# Tuning a nanobody against a halobacterial PRC-barrel protein

The target was a PRC-barrel domain-containing protein from Halobacteria: MCATFTAEDEGKDVVNDNGDQIGIVTEVDAGTAYVDPDPNVTDTFKSQLGWGDADEEAYPLDENNVKAVTDREIRLKRL

The binder began as this nanobody: QVQLQESGGGLVQPGGSLRLSCAASGSISGFDEMGWYRQAPGKQREQVATITSGGTTDYADSVKGRFTISRDNAKNTVYLQMNSLKPEDTAVYYCNAAPLFTPIGLSDSWGQGTQVTVSS

Backbone model:
């Protein structure tokens, strides 16, 4: 069973497992969170998240990369 | 590698209490933060409570004042005292051990999960 996101997750920071900011959720649509990446995120790290396509305004977050949500953050697994 | 063994889940009435335990064994020296996460069907796994070896705790807002995490460093065991349980606390609760500062490649260890059901 795949987990889903809700509108309550819009605006949350997306952080790596060390707490470094990766981006921010700009929209949740049909259970999928879309993330506007922080400009400092490397191409290598984007590729690990499945964001290796041409630059886009927002990228879908694969829930398989999510460790957990908190009240303020979506924390990613170590990649 | 760290092995985590959970216990204490079950069925309880609203307003009731449960105490979860998670004993850590194996190569624990690289892991500092332990805690509890929960996942209800169809929802993302959410942080419930974490505690470091130094005693620093963090709680989800939804459980503050009702749940208390504690740690016995001599036994490498963490406990979650859950009071004033509500139906929305129903979930599988997972114990987790995580390094706070890691080289690339070191990952979290998870327990198998224990079901907590709050139902009248």
């Amino acid at each position: 069973m795949c987990a889903t996101f809700t509108a309550e997750d819009e605006g949350k920071d997306v952080v790596n497992d060390n707490g470094d900011q990766i981006g921010i959720v700009t929209e949740v649509d049909a259970g999928t969170a879309y993330v506007d990446p922080d400009p400092n995120v490397t191409d290598t790290f984007k590729s690990q998240l499945g964001w290796g396509d041409a630059d886009e305004e927002a990228y879908p977050l694969d829930e398989n990369n999510v460790k957990a949500v908190t009240d303020r953050e979506i924390r990613l697994k170590r990649l | 590698q760290v092995q985590l063994q959970e216990s204490g889940g079950g069925l309880v009435q609203p307003g009731g209490s449960l105490r979860l335990s998670c004993a850590a064994s194996g190569s624990i020296s690289g892991f500092d933060e332990m805690g509890w996460y929960r996942q209800a069907p169809g929802k993302q796994r959410e942080q419930v409570a974490t505690i470091t070896s130094g005693g620093t705790t963090d709680y989800a807002d939804s459980v503050k004042g009702r749940f208390t995490i504690s740690r016995d460093n001599a036994k490498n065991t963490v406990y979650l005292q859950m009071n004033s349980l509500k139906p929305e606390d129903t979930a599988v609760y997972y114990c987790n051990a995580a390094p706070l500062f890691t080289p690339i490649g070191l990952s979290d260890s998870w327990g198998q999960g224990t079901q907590v059901t709050v139902s009248s």

Numbering runs sequentially along each chain rather than following an antibody scheme. All structures and outcomes here came from computation, not measurement.

The site centred on a target strand carrying Lys67, Ala68 and Val69. The nanobody met it with its framework: Arg45 and Gln47 made backbone hydrogen bonds to target Val69, while Tyr37 and Trp110 rested against target Ala68 and Lys67, respectively. CDR3, the nanobody's third variable loop, lay near target Lys67 and Arg78.

Each mutant was compared with its parent, the best design up to that point.

## 1. Positions 96, 106 and 108

This mutant had aspartate in place of Asn96 and tryptophan in place of both Leu106 and Asp108. Asn96 had grazed target Lys67, and Leu106 had made a backbone hydrogen bond to target Arg78. Asp108 had formed a salt bridge with target Lys67, close to the like charge of target Asp17.

Predicted binding was weaker, and the parent stayed. No reliable pose emerged, though losing the salt bridge may have contributed.

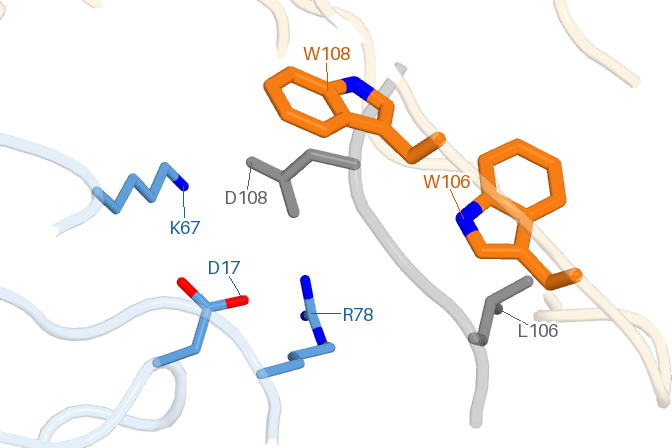
Tryptophan in place of Leu106 and Asp108, overlaid on the parent's pose near target Asp17, Lys67 and Arg78, with old side chains gray, new ones orange and target residues blue. The close-ups each come from a single predicted structure, whose polar contacts are dashed; some don't hold up in repeat predictions, and the text doesn't count them.

## 2. Positions 99 and 102

Asparagine went in place of Pro99, and leucine in place of Thr102. Both old residues had brushed target Arg78, and Thr102 had also just reached target Asn18.

Computed binding went down. The mutant's placement was uncertain; one possibility is that removing proline loosened the loop.

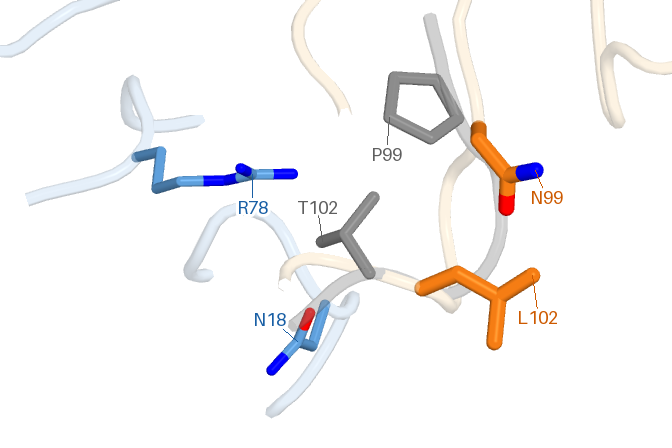
Asparagine in place of Pro99 and leucine in place of Thr102, with target Asn18 and Arg78.

## 3. Positions 99 and 106

Aspartate in place of Pro99 came with methionine in place of Leu106. The proline had lightly touched target Arg78, to which the leucine's backbone was hydrogen-bonded.

The result was a poorer predicted binder, without a dependable pose. Adding an acid near the target's arginine was apparently not enough.

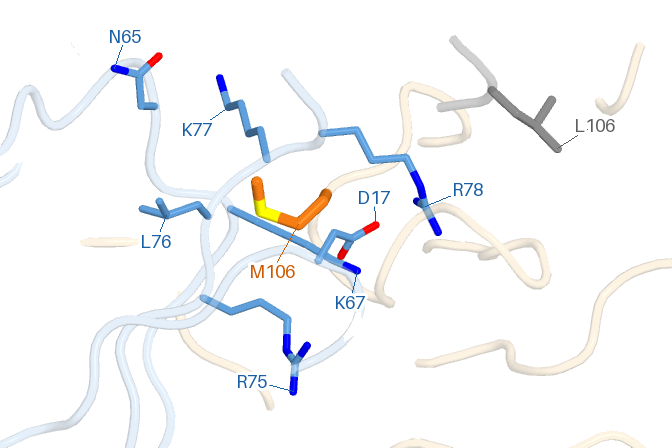
Methionine in place of Leu106, overlaid on the parent's pose, with target residues including Lys67, Arg75 and Arg78.

## 4. Positions 99 and 106 again

The same neighbours of target Arg78 changed, this time with phenylalanine in place of Pro99 and isoleucine in place of Leu106.

The pair was predicted to impair binding. The new contacts could not be established, but losing proline's ring or branching close to the backbone could have reshaped the loop.

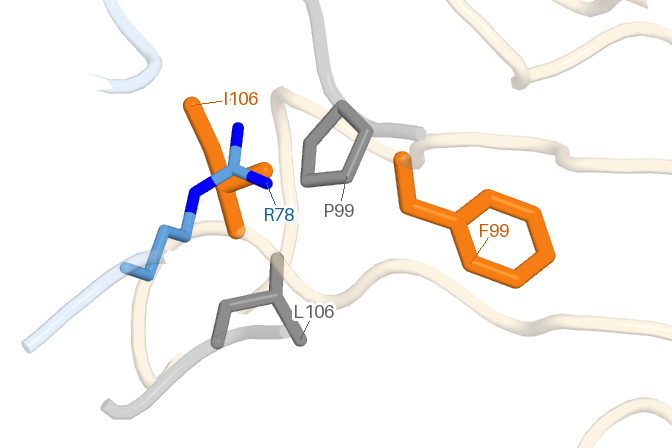
Phenylalanine in place of Pro99 and isoleucine in place of Leu106, overlaid on the parent's pose beside target Arg78.

## 5. Positions 99, 100 and 106

This mutant combined aspartate in place of Pro99, glutamine in place of Leu100 and histidine in place of Leu106. Leu100 had made no consistent contact, whereas the other two had met target Arg78.

The modelled interface deteriorated, leaving the starting design as parent. With no trustworthy pose, contacts offered no explanation.

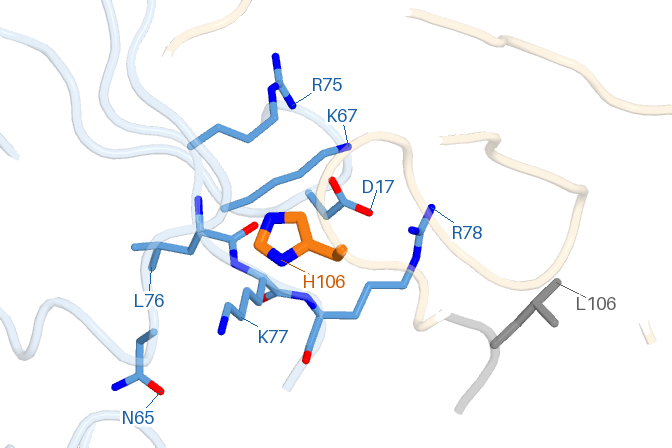
Histidine in place of Leu106, overlaid on the parent's pose, with target residues including Asp17, Lys67 and Arg78.

## 6. Positions 98, 102 and 107

Glutamate went in place of Ala98, leucine in place of Thr102 and asparagine in place of Ser107. Ala98 had lacked a regular partner, Thr102 had skimmed target Asn18 and Arg78, and Ser107 had grazed that arginine.

Computed binding went up, and this mutant became the parent. Glu98 formed a salt bridge with target Lys67, Leu102 packed against target Arg78, and Asn107 remained peripheral. Elsewhere, Gln47 and Asn96 gained hydrogen bonds to target Arg75 and Lys67, respectively, and Asp108 no longer sat close to target Asp17. Charge pairing and packing plausibly both helped, though their effects could not be separated.

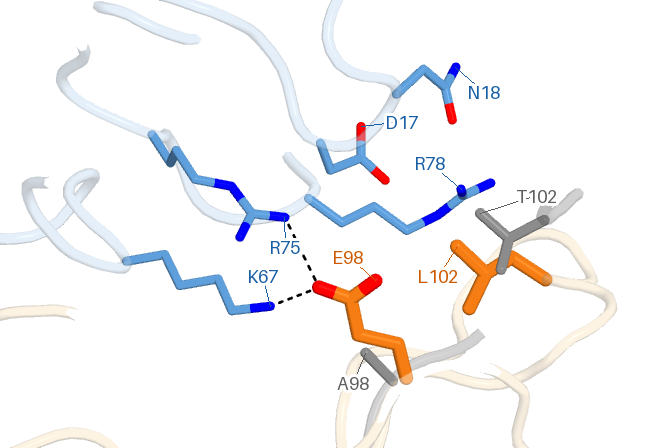
Glutamate in place of Ala98 and leucine in place of Thr102, with target residues including Lys67 and Arg78.

## 7. Positions 98 and 106

Arginine in place of Glu98 was paired with proline in place of Leu106. The glutamate had bridged to target Lys67, and the leucine's backbone had bonded to target Arg78.

Predicted binding was far weaker, and no convincing pose was found. Arginine probably repelled the target's lysine, while proline may have distorted the backbone.

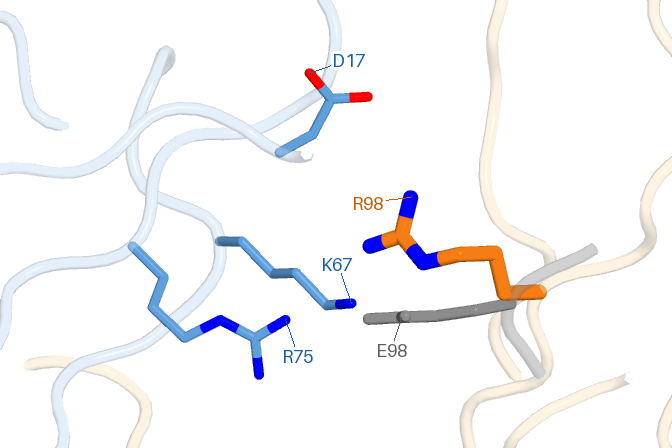
Arginine in place of Glu98, overlaid on the parent's pose near target Asp17, Lys67 and Arg75.

## 8. Positions 98 and 100

Here aspartate went in place of Glu98, a partner of target Lys67, and arginine in place of Leu100, which had no lasting contact.

This was a better predicted binder, and both mutations were kept. The contacts did not explain why: neither new residue engaged the target consistently, and Asn96 lost its hydrogen bond to target Lys67.

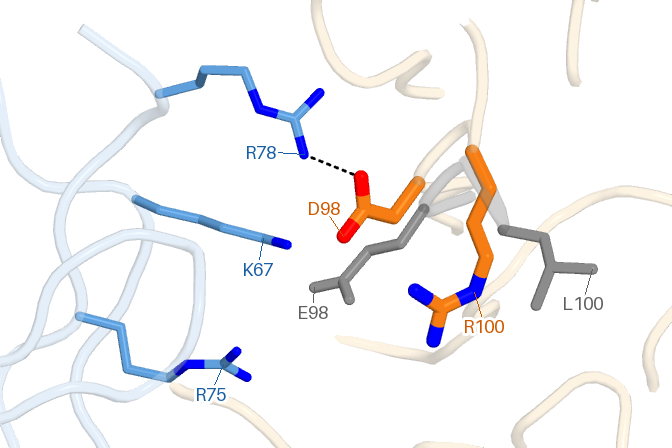
Aspartate in place of Glu98 and arginine in place of Leu100, with target Lys67, Arg75 and Arg78.

## 9. Positions 98 and 107

Lysine in place of Asp98 accompanied serine in place of Asn107. Asp98 had held no stable contact, and Asn107 had only brushed target Arg78.

Computed binding fell sharply, and the pose was unresolved. Since earlier designs had docked with serine at 107, a positive charge near target Lys67 was the likelier cause.

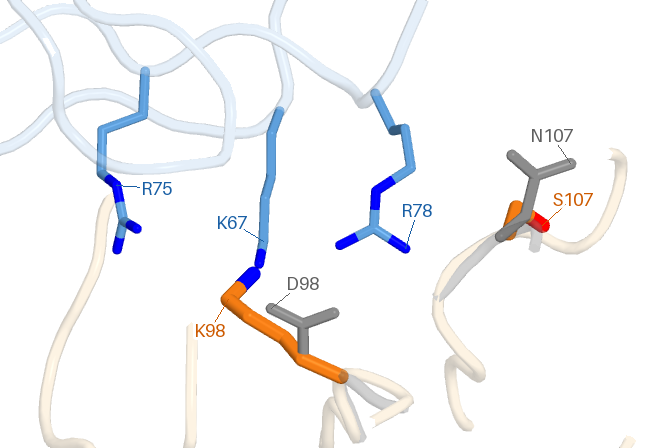
Lysine in place of Asp98 and serine in place of Asn107, overlaid on the parent's pose near target Lys67, Arg75 and Arg78.

## 10. Positions 33, 98 and 107

This mutant carried tyrosine in place of Glu33 in CDR1, leucine in place of Asp98 and serine in place of Asn107. Neither acid had a steady partner, while Asn107 had grazed target Arg78.

It was a much poorer predicted binder and could not be placed reliably. Removing two acids may have reduced longer-range attraction to the target's basic patch.

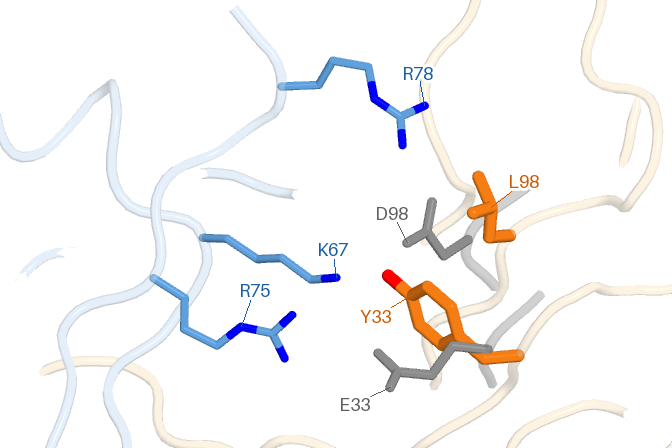
Tyrosine in place of Glu33 and leucine in place of Asp98, overlaid on the parent's pose near target Lys67, Arg75 and Arg78.

## 11. Positions 99, 105 and 108

Glutamate went in place of Pro99, phenylalanine in place of Gly105 and asparagine in place of Asp108. Pro99 and Gly105 had skimmed target Arg78, and Asp108 had paired with target Lys67.

The modelled interface deteriorated badly, leaving no clear pose. Neutralizing the salt bridge was a plausible cause, as was bulk where glycine had been.

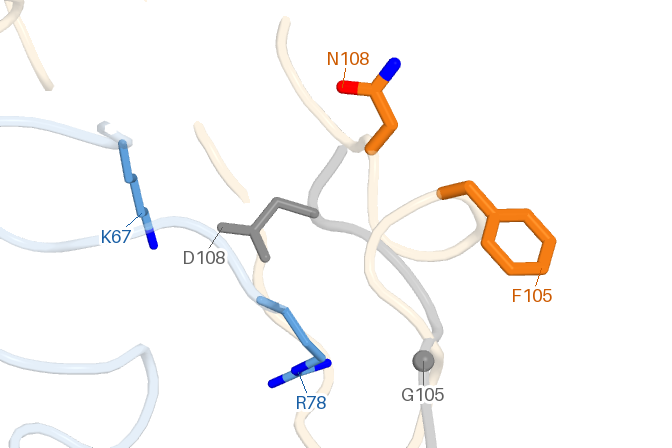
Phenylalanine in place of Gly105 and asparagine in place of Asp108, overlaid on the parent's pose near target Lys67 and Arg78.

## 12. Positions 101 and 104

Glycine in place of Phe101 and alanine in place of Ile104 shrank two side chains that had made no persistent target contact.

Together they were predicted to improve binding and were carried forward. Both new residues lightly touched target Arg78, Pro99 gained packing and a backbone hydrogen bond with it, and Asn96 regained its bond to target Lys67. Less bulk perhaps let the loop settle around the arginine.

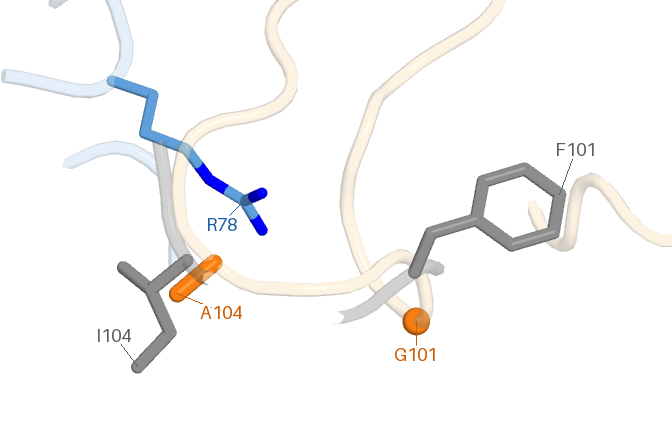
Glycine in place of Phe101 and alanine in place of Ile104, beside target Arg78.

## 13. Positions 58, 98 and 99

Phenylalanine went in place of Asp58 in CDR2, glutamate in place of Asp98 and asparagine in place of Pro99. Asp58 had lacked a regular contact. In this parent, Asp98 bridged to target Lys67, and Pro99 packed against and hydrogen-bonded to target Arg78.

Predicted binding was stronger, making this the parent. Phe58 rested on target Thr70, Glu98 kept the salt bridge, and Asn99 had no consistent partner. Arg100 gained a backbone hydrogen bond to target Arg78, while Pro103 and Leu106 lost theirs. The aromatic packing may have helped offset new like-charge approaches, of Arg100 to target Arg78 and Glu46 to target Asp71.

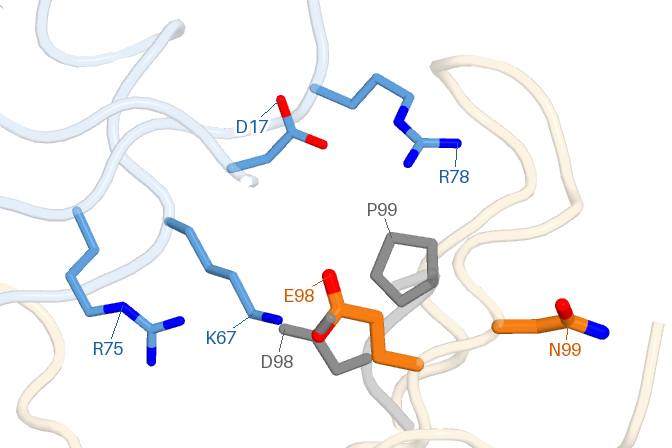
Glutamate in place of Asp98 and asparagine in place of Pro99, with target Asp17, Lys67, Arg75 and Arg78.

## 14. Positions 96 and 103

Valine in place of Asn96 came with glutamate in place of Pro103. The old residues had made only glancing contact with target Lys67 and Arg78, respectively.

Computed binding dropped steeply, with no credible pose. Such light contacts hardly explained the loss, so either residue may have supported the loop's shape.

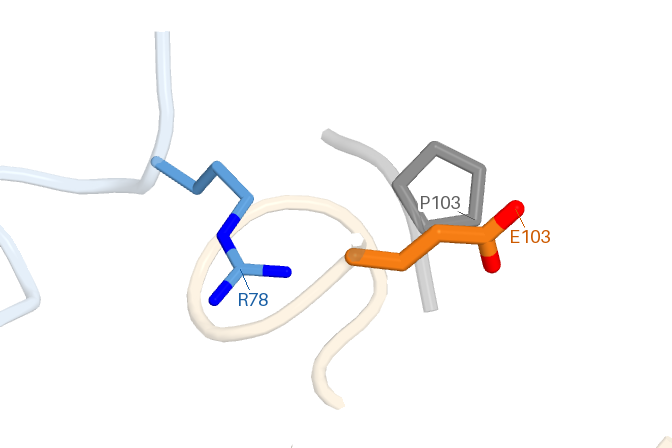
Glutamate in place of Pro103, overlaid on the parent's pose beside target Arg78.

## 15. Positions 102 and 104

Threonine went in place of Leu102, whose backbone had bonded to target Arg78, and isoleucine in place of Ala104, which had nestled against target Arg78 and Leu79.

These mutations were predicted to impair binding severely. Neither new residue held a contact, and Asp108 lost its packing against target Lys67. Two side chains branching near the backbone may have prevented the loop's close fit.

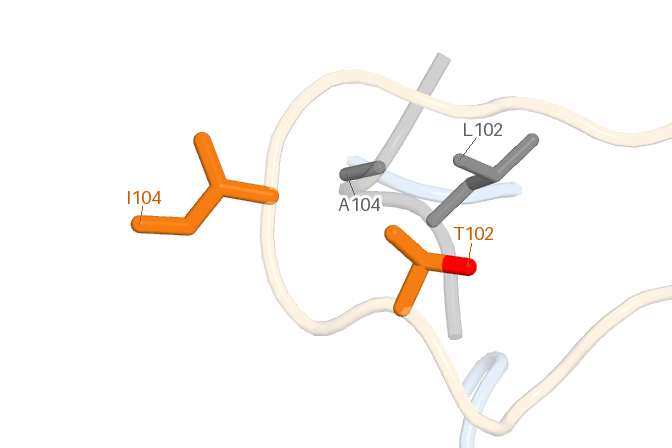
Threonine in place of Leu102 and isoleucine in place of Ala104, with the parent overlaid on the mutant's pose and no target residue near enough to draw.

## 16. Positions 98, 100 and 104

This mutant had isoleucine in place of Glu98, serine in place of Arg100 and proline in place of Ala104. Glu98 had bridged to target Lys67, and Ala104 had packed against target Arg78 and Leu79. Arg100 had hydrogen-bonded to the target's Asn18, Arg78 and Asp17 backbone.

Predicted binding was much weaker, so the parent stood. The pose was uncertain, but losing both a salt bridge and arginine's reach probably mattered.

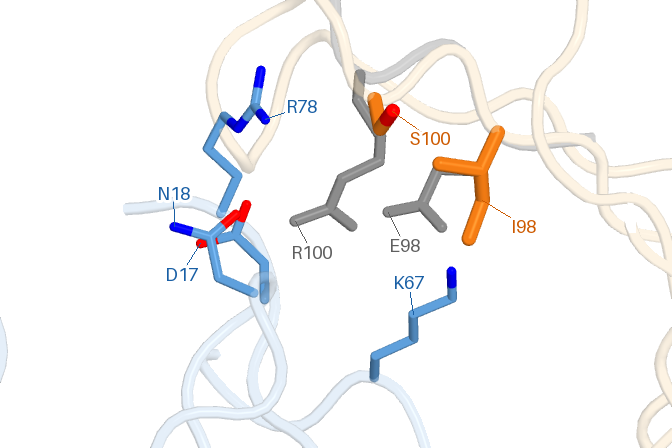
Isoleucine in place of Glu98 and serine in place of Arg100, overlaid on the parent's pose near target Asp17, Asn18, Lys67 and Arg78.

## What this target wants from a binder

The best design was mutant 13, a far better predicted binder than the start, built on mutants 6, 8 and 12: QVQLQESGGGLVQPGGSLRLSCAASGSISGFDEMGWYRQAPGKQREQVATITSGGTTFYADSVKGRFTISRDNAKNTVYLQMNSLKPEDTAVYYCNAENRGLPAGLNDSWGQGTQVTVSS

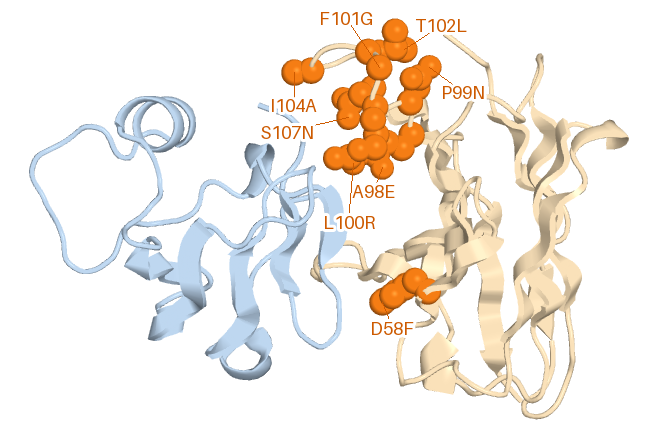
The final complex, with the target pale blue, the binder pale orange and side chains that differ from the start as orange spheres.

The predictions favored a framework grip on the target's strand: backbone bonds from Arg45 and Gln47, with packing from Tyr37, Gln44 and Trp110. None of these was varied. Phe58 added an aromatic contact with target Thr70.

Near target Lys67, they favored acids at binder positions 98 and 108. Around target Arg78, they favored a close-fitting loop with Leu102 and small residues at 101 and 104, while Arg100 reached target Asp17 and Asn18.

They argued against basic or bulky hydrophobic residues at 98, removing the acid at 108, and enlarging Ala104. Every mutant that replaced Asn96 or Leu106 was also a poorer predicted binder. Because mutations always came in groups, each single-position preference remains an inference.